The target is a DUF1476 domain-containing protein from Alphaproteobacteria.

Target sequence: MSMNDREKAFEAKFAHDEEKRFRAVARRNKLLGYWAAEKLGLSGDAAESYAKDVVVADFVEAGDEDVIRKVLADFQAKGLDLTDRHIRLEIESLSAKVLAELE

Starting binder sequence: MTLQEHFAHLLRRVRRLGEEHPGIDPVEARGRFLDIVFEVMDEVPPGEAVEFRALVRANVRALLDELERLRREARAQ

The two are predicted to dock like this:
Amino acid sequence: MSMNDREKAFEAKFAHDEEKRFRAVARRNKLLGYWAAEKLGLSGDAAESYAKDVVVADFVEAGDEDVIRKVLADFQAKGLDLTDRHIRLEIESLSAKVLAELE
Amino acid sequence: MTLQEHFAHLLRRVRRLGEEHPGIDPVEARGRFLDIVFEVMDEVPPGEAVEFRALVRANVRALLDELERLRREARAQ
């Protein structure tokens, strides 16, 4: 294998691993969305739509802050006594779950 | 297909969503947008996936604004 071939093989594996990580984060955000939907009193198709909207929020800015802001704002609009700390703890729990699934 | 062709395909599907579902709830519309994004991503070769996601992320606000504009336009007709 030439040096150029080794570079191409490394780049292909990196891209594949990045795709798996991206989809794992999307799954985590969808699970977070279902958790939040339950708190908001949503069910069925409404809960599904909300969960997907949480995933969309992560597309705007990398990292968890956009997702946290969205969910917190929705909780606050509903008058729920849930804080960013509750959301961060759930993200932590779900992150561990989806990371275990990558293995 | 080229990266630009995959993106053009995504844009066409996003526009069709807005045009064909007048009165769709905005939250549901964004959820269907997400479904389209992943369907198109499944068509992108693994070697191009990172670059395509970066292209989508760089344009997500514009895509969502276009979806909302078409949704409102279709509802008004």

Every structure and binding outcome here comes from computation, and none has been measured.

## Mutant 1: Arg61→Glu

We begin with Arg61→Glu in the binder's third helix, and predicted affinity decreases. Both side chains only graze the target's Val60, while elsewhere the binder's Arg53 loses its salt bridge to the target's Glu19. These contacts give no clear explanation, though arginine's length or positive charge may suit this acidic stretch of the target. The starting design remains our reference, the best design so far.

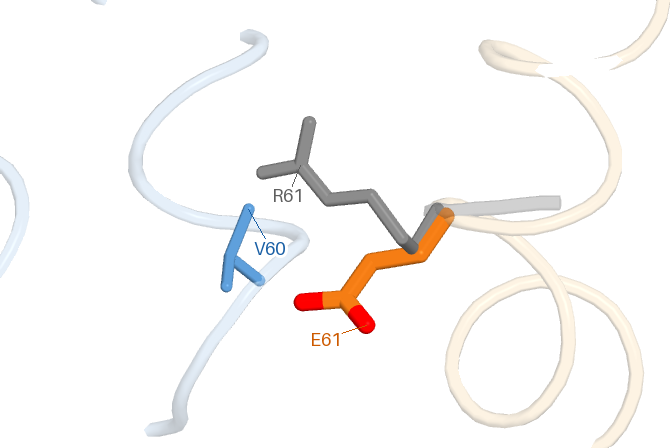
Arg61→Glu beside the target's Val60, with the old side chain in gray, the new one in orange and target residues in blue. Throughout, dashed lines are the polar contacts of just the one model drawn; the text goes by what most predictions agree on, which may be fewer bonds.

## Mutant 2: Leu64→Ile

Further along that helix, Leu64→Ile leaves predicted affinity about the same. Either isomer just brushes the target's Val56. The binder's Arg53 again loses its salt bridge, this time at no evident cost, which suggests that the pairing matters little. We keep leucine.

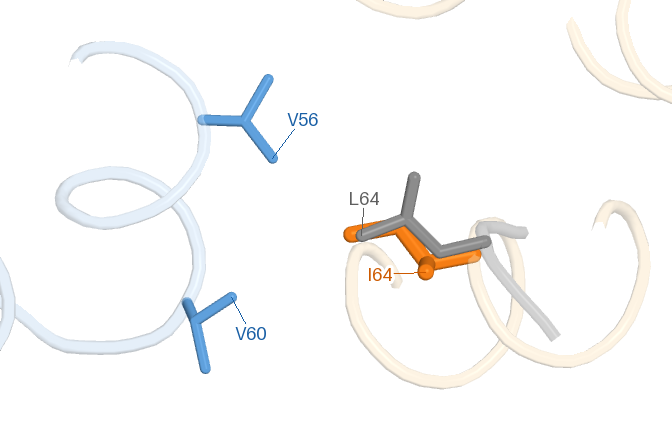
Leu64→Ile with the target's Val56 and Val60.

## Mutant 3: Met41→Phe

In the binder's second helix, Met41→Phe brings a large predicted loss. Methionine rests against the target's Phe22, whereas the mutant cannot be placed reliably on the target. Both residues are hydrophobic, so shape is the likely issue: a rigid ring may not fit where a flexible chain does.

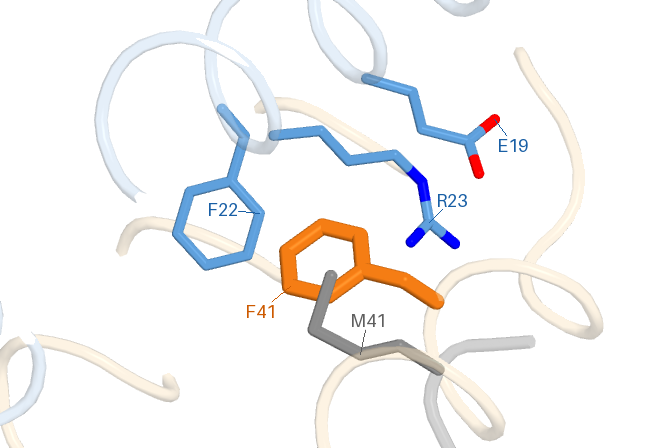
Met41→Phe with the target's Glu19, Phe22 and Arg23.

## Mutant 4: Gly31→Ala

Gly31→Ala, also in the second helix, outperforms the reference in silico. Glycine hardly reaches the target's Lys52, but alanine nestles against both Lys52 and Ser49. The added methyl group probably fills a small gap, and alanine also favors a helix more than glycine does. This mutant becomes the reference.

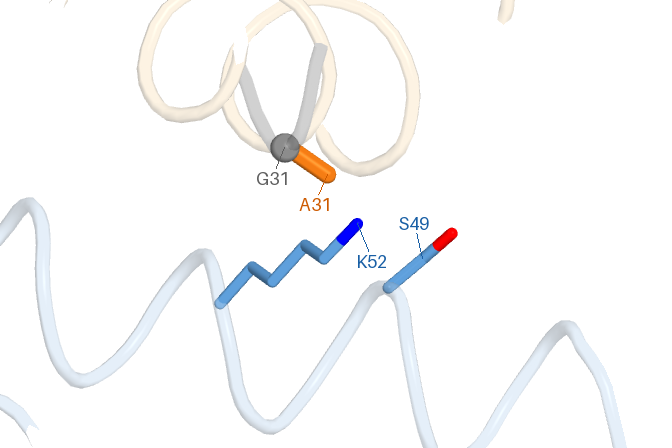
Gly31→Ala with the target's Ser49 and Lys52.

## Mutant 5: Arg61→Ala

With Arg61→Ala, the binder is predicted to bind far worse, and its position on the target becomes uncertain. Arginine's faint contact with the target's Val60 hardly accounts for that. Since glutamate and alanine both fall short, arginine seems to supply something beyond that contact, perhaps a longer-range attraction to the target.

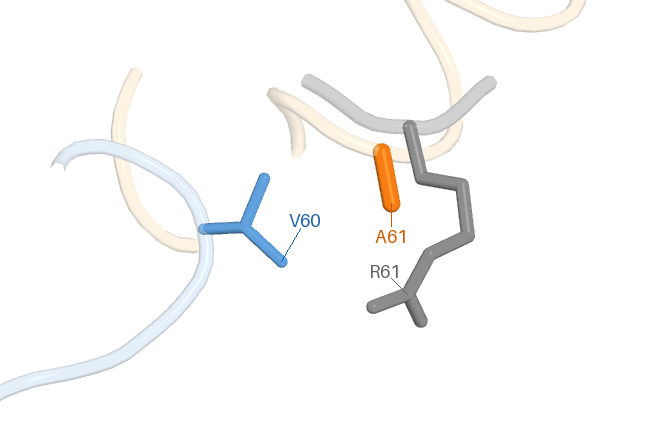
Arg61→Ala next to the target's Val60.

## Mutant 6: Arg57→Met

Predicted affinity decreases sharply for Arg57→Met, in the third helix. In the reference, arginine donates a hydrogen bond to the backbone of the target's Asp58. Methionine's side chain has no such donor, and no dependable binding arrangement emerges. That hydrogen bond may well help anchor the helix.

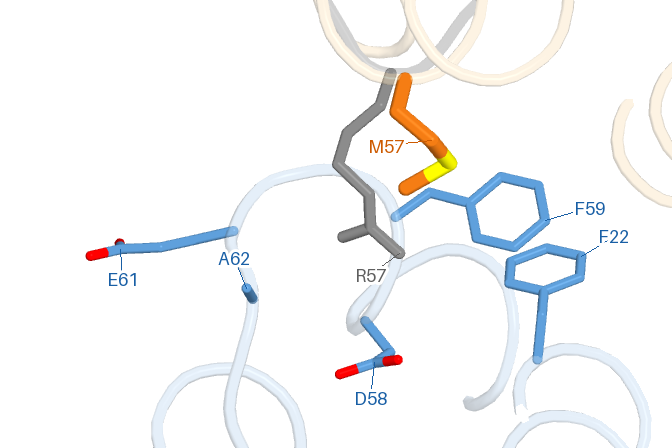
Arg57→Met, overlaid on the reference pose, with the target's Phe22, Asp58, Phe59, Glu61 and Ala62.

## Mutant 7: Val27→Ser

Val27→Ser, in the second helix, underperforms badly in silico. Valine lies against the target's Ser49 and Asp53, while the serine mutant finds no well-defined placement. Serine is smaller, unbranched and polar, so it probably cannot fill the space that valine occupies.

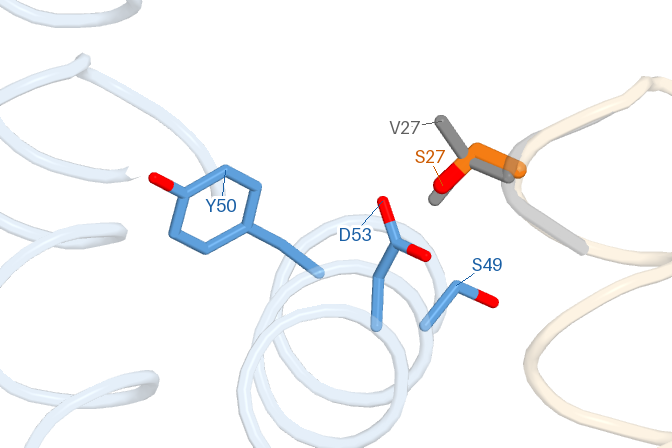
Val27→Ser with the target's Ser49, Tyr50 and Asp53.

## Mutant 8: Val27→Thr

At the same position, Val27→Thr is predicted to bind about as well as the reference. Threonine preserves the contacts with the target's Ser49 and Asp53. It has a hydroxyl like serine but branches like valine, so shape appears to count for more than polarity here. With no clear gain, valine stays.

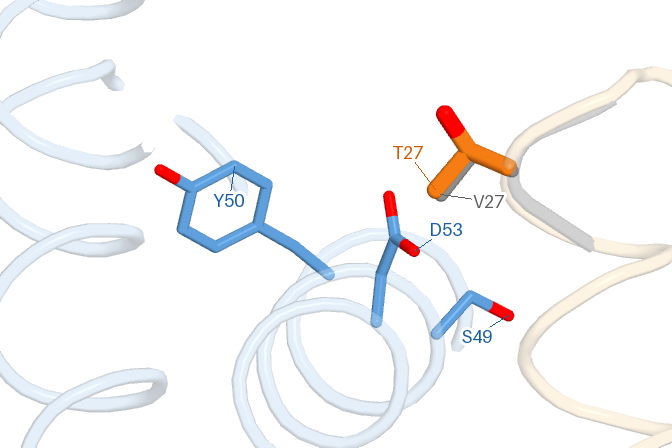
Val27→Thr with the target's Ser49, Tyr50 and Asp53.

## Mutant 9: Ala49→Glu

For Ala49→Glu, in the third helix, we see a large predicted loss. Alanine sits just within reach of the target's Glu19, and the mutant yields no trustworthy complex. A longer, negative side chain would plausibly crowd that glutamate and repel it.

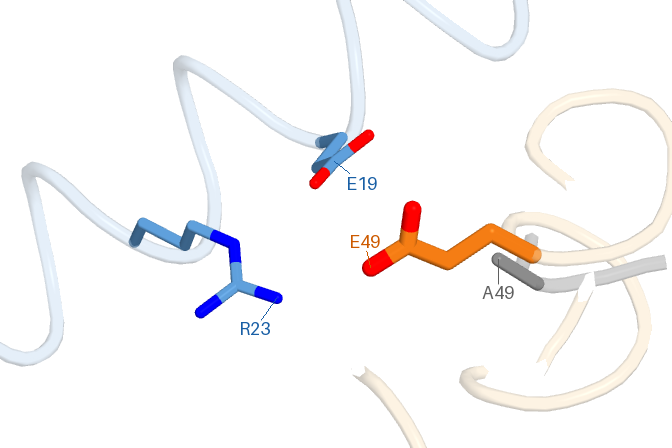
Ala49→Glu with the target's Glu19 and Arg23.

## Mutant 10: Arg53→Ile

One helical turn along, Arg53→Ile gives a predicted gain. Arginine forms a salt bridge with the target's Glu19 and leans on Phe22. Isoleucine gives up the charge pairing and fits against both residues.

Other contacts shift too. The binder's Phe33 now meets the target's Val56, Met41 reaches the target's Arg23, and Ala49 settles against the target's Glu19, while the binder's Phe38 loses contact with the target's Phe59. A compact hydrophobic side chain may let the helices seat more closely, outweighing the salt bridge. This is our new reference, carrying Ala31 and Ile53.

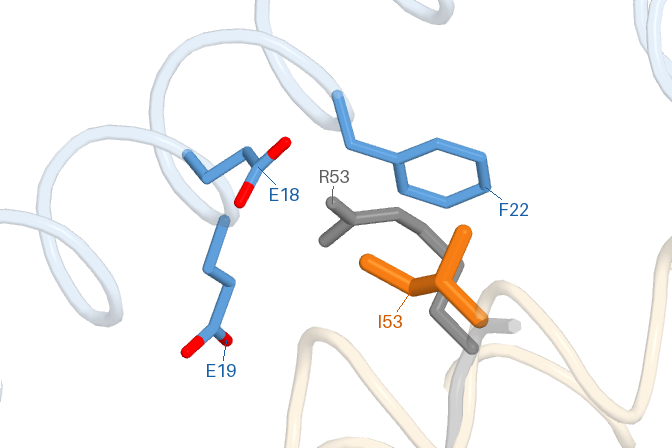
Arg53→Ile with the target's Glu18, Glu19 and Phe22.

## Mutant 11: Asp35→Gly

Back in the second helix, Asp35→Gly is predicted to bind much worse. Aspartate lies along the target's Lys52 and forms a salt bridge with it. Glycine can do neither, and the modelled complex becomes unreliable. Glycine may also loosen the helix, so we cannot blame the lost charge alone.

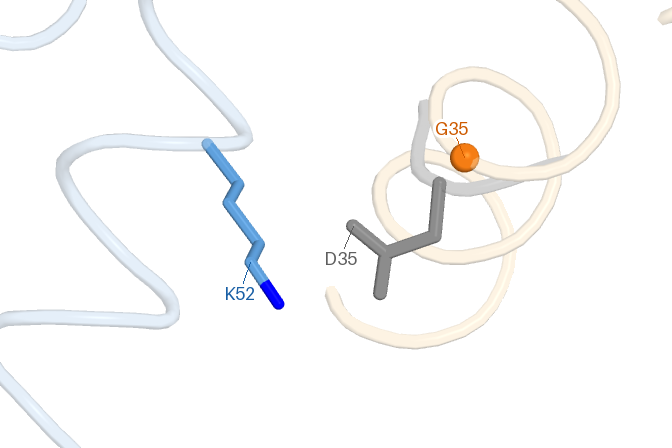
Asp35→Gly beside the target's Lys52.

## Mutant 12: Val27→Thr

We return to Val27→Thr, now with Ile53 in place, and predicted affinity is essentially unchanged. Threonine once more matches valine's contacts with the target's Ser49 and Asp53, supporting the idea that a small branched residue suffices. The reference keeps valine.

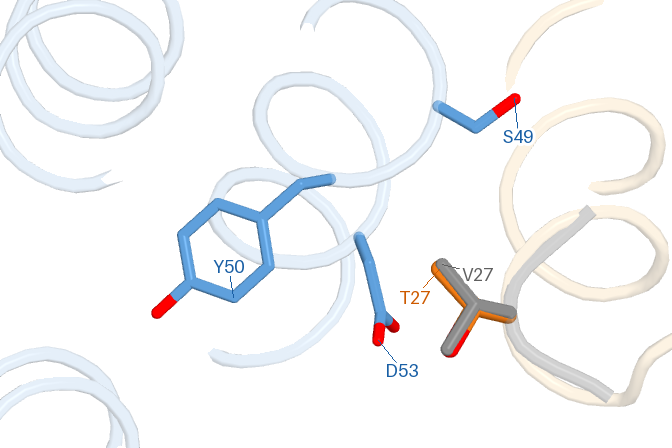
Val27→Thr in the Ile53 background, with the target's Ser49, Tyr50 and Asp53.

## Mutant 13: Pro46→Lys

Near the start of the third helix, Pro46→Lys performs on a par with the reference in silico. Proline skims the target's Ala15 and Glu19. Lysine skims only Glu19 and forms no salt bridge despite its opposite charge. The position seems peripheral, and we retain proline.

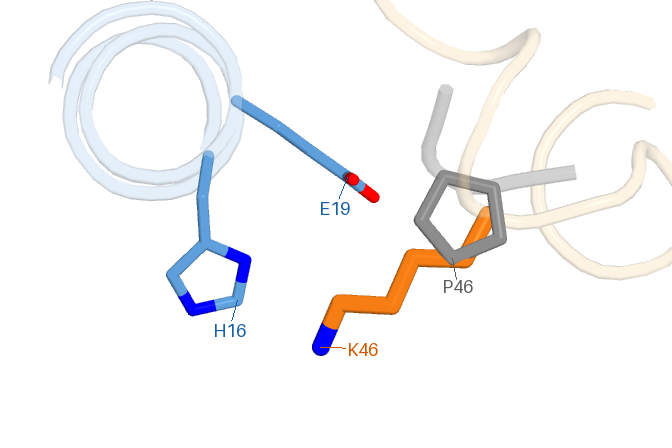
Pro46→Lys with the target's His16 and Glu19.

## Mutant 14: Met41→Gln

With Met41→Gln, predicted affinity decreases steeply. Methionine presses against the target's Phe22 and Arg23, and glutamine trades that packing for a hydrogen bond to Arg23. The new bond apparently cannot replace the nonpolar contact. Together with the phenylalanine mutant, this suggests the site needs both hydrophobicity and flexibility.

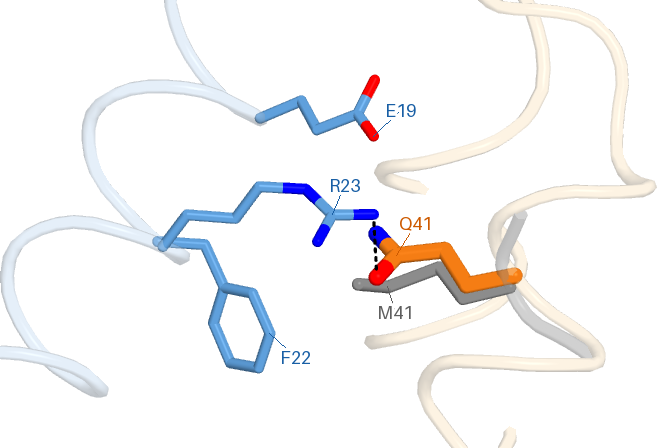
Met41→Gln with the target's Glu19, Phe22 and Arg23.

## Mutant 15: Phe33→Arg

Phe33→Arg, in the second helix, falls far below the reference in silico. The ring contacts the target's Val56, whereas the arginine mutant has no convincing docked position. A charged group is probably a poor partner for valine, and losing the ring may also disturb the binder's own core.

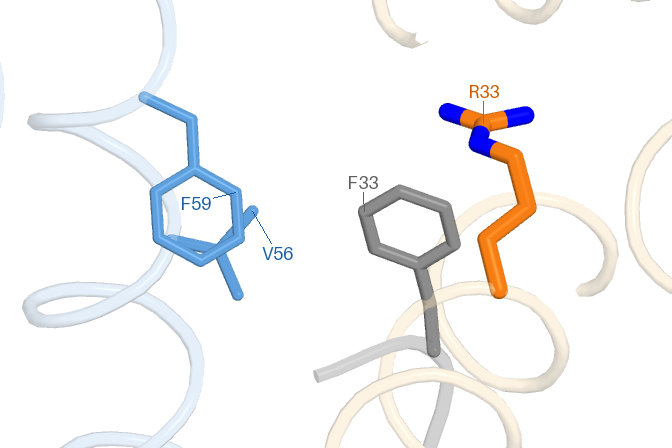
Phe33→Arg with the target's Val56 and Phe59.

## Mutant 16: Ala31→Trp

Ala31→Trp produces a large predicted loss. Alanine tucks against the target's Ser49 and Lys52, but with tryptophan the two proteins cannot be docked with any certainty. The gap that welcomes a methyl group is presumably much too small for an indole ring.

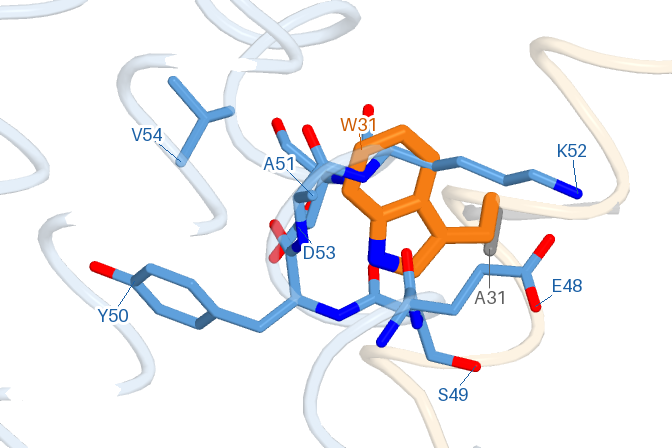
Ala31→Trp, overlaid on the reference pose, with the target's stretch from Glu48 to Val54, including Ser49 and Lys52.

## Mutant 17: Phe38→Gln

The binder carrying Phe38→Gln is predicted to bind far worse. From the second helix, phenylalanine spans the target's Phe22, Arg23 and Ala26. With glutamine, the binding mode is left unresolved. A polar amide is likely a poor substitute for a broad ring on this largely nonpolar patch.

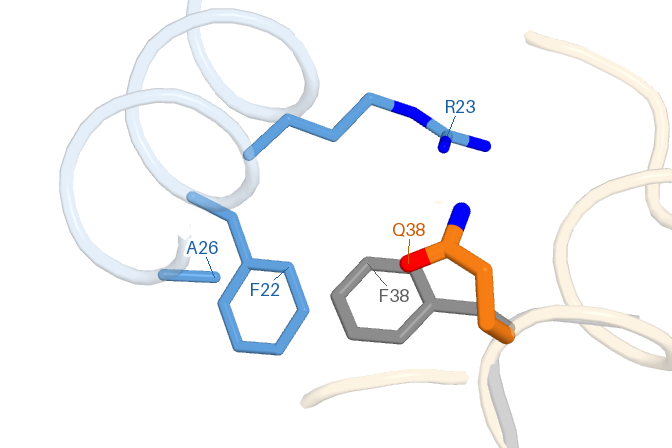
Phe38→Gln, overlaid on the reference pose, with the target's Phe22, Arg23 and Ala26.

## Mutant 18: Val60→Ser

In the binder's third helix, Val60→Ser makes little difference to predicted affinity. Valine touches the target's Phe59 and Val60, and serine keeps only the contact with Phe59. The lost contact appears dispensable, but serine offers no advantage, so the reference stands.

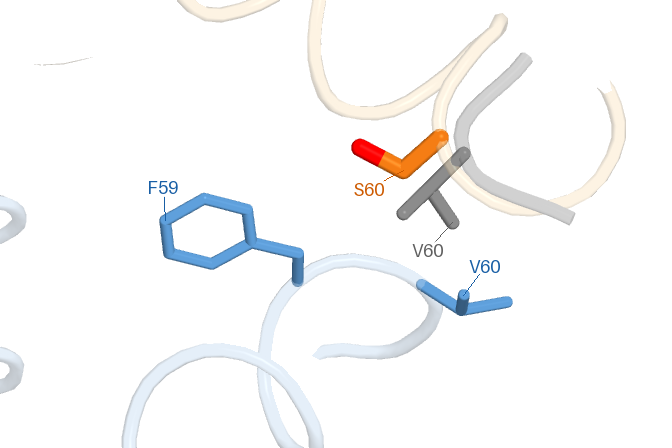
The binder's Val60→Ser with the target's Phe59 and Val60.

## What the predictions favor

The best design overall combines Gly31→Ala and Arg53→Ile. It is predicted to bind far better than the starting design, with a confidently modelled interface.

Final binder sequence: MTLQEHFAHLLRRVRRLGEEHPGIDPVEARARFLDIVFEVMDEVPPGEAVEFIALVRANVRALLDELERLRREARAQ

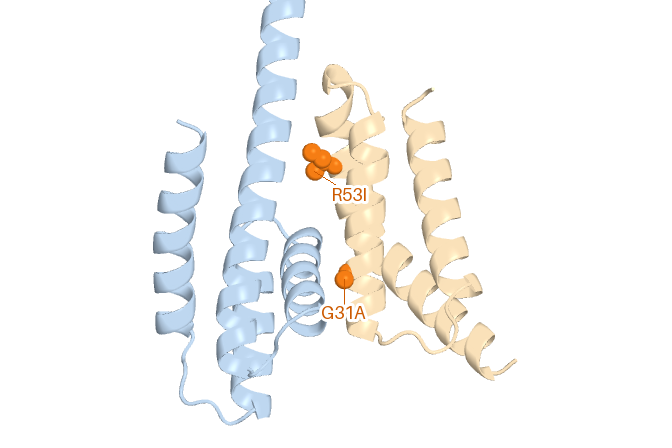
The final complex, with the target in pale blue, the binder in pale orange and the side chains that differ from the start as orange spheres.

Around the target's Phe22, the predictions favor nonpolar side chains of the right shape. That means an aromatic ring at binder position 38, a flexible methionine at 41, and isoleucine rather than arginine at 53, with a small alanine at 49 beside the target's Glu19.

Along the target helix bearing Ser49, Lys52 and Val56, they favor a small branched residue at binder position 27, alanine at 31 and phenylalanine at 33. The binder's Leu34 also lies across this surface, though it is never varied.

Among charged residues, the predictions favor keeping the binder's Asp35 opposite the target's Lys52, Arg57 at the backbone of the target's Asp58, and Arg61 for less obvious reasons. The binder's Arg30 and Asp42 pair with the target's Asp53 and Arg23, respectively, but their importance is untested. Binder positions 46, 60 and 64 tolerate the substitutions tried.

What the predictions disfavor is bulky rings at binder positions 31 and 41, polar replacements at 33, 38 and 41, acidic residues at 49 and 61, and trimming back the side chains at 27, 35 and 61.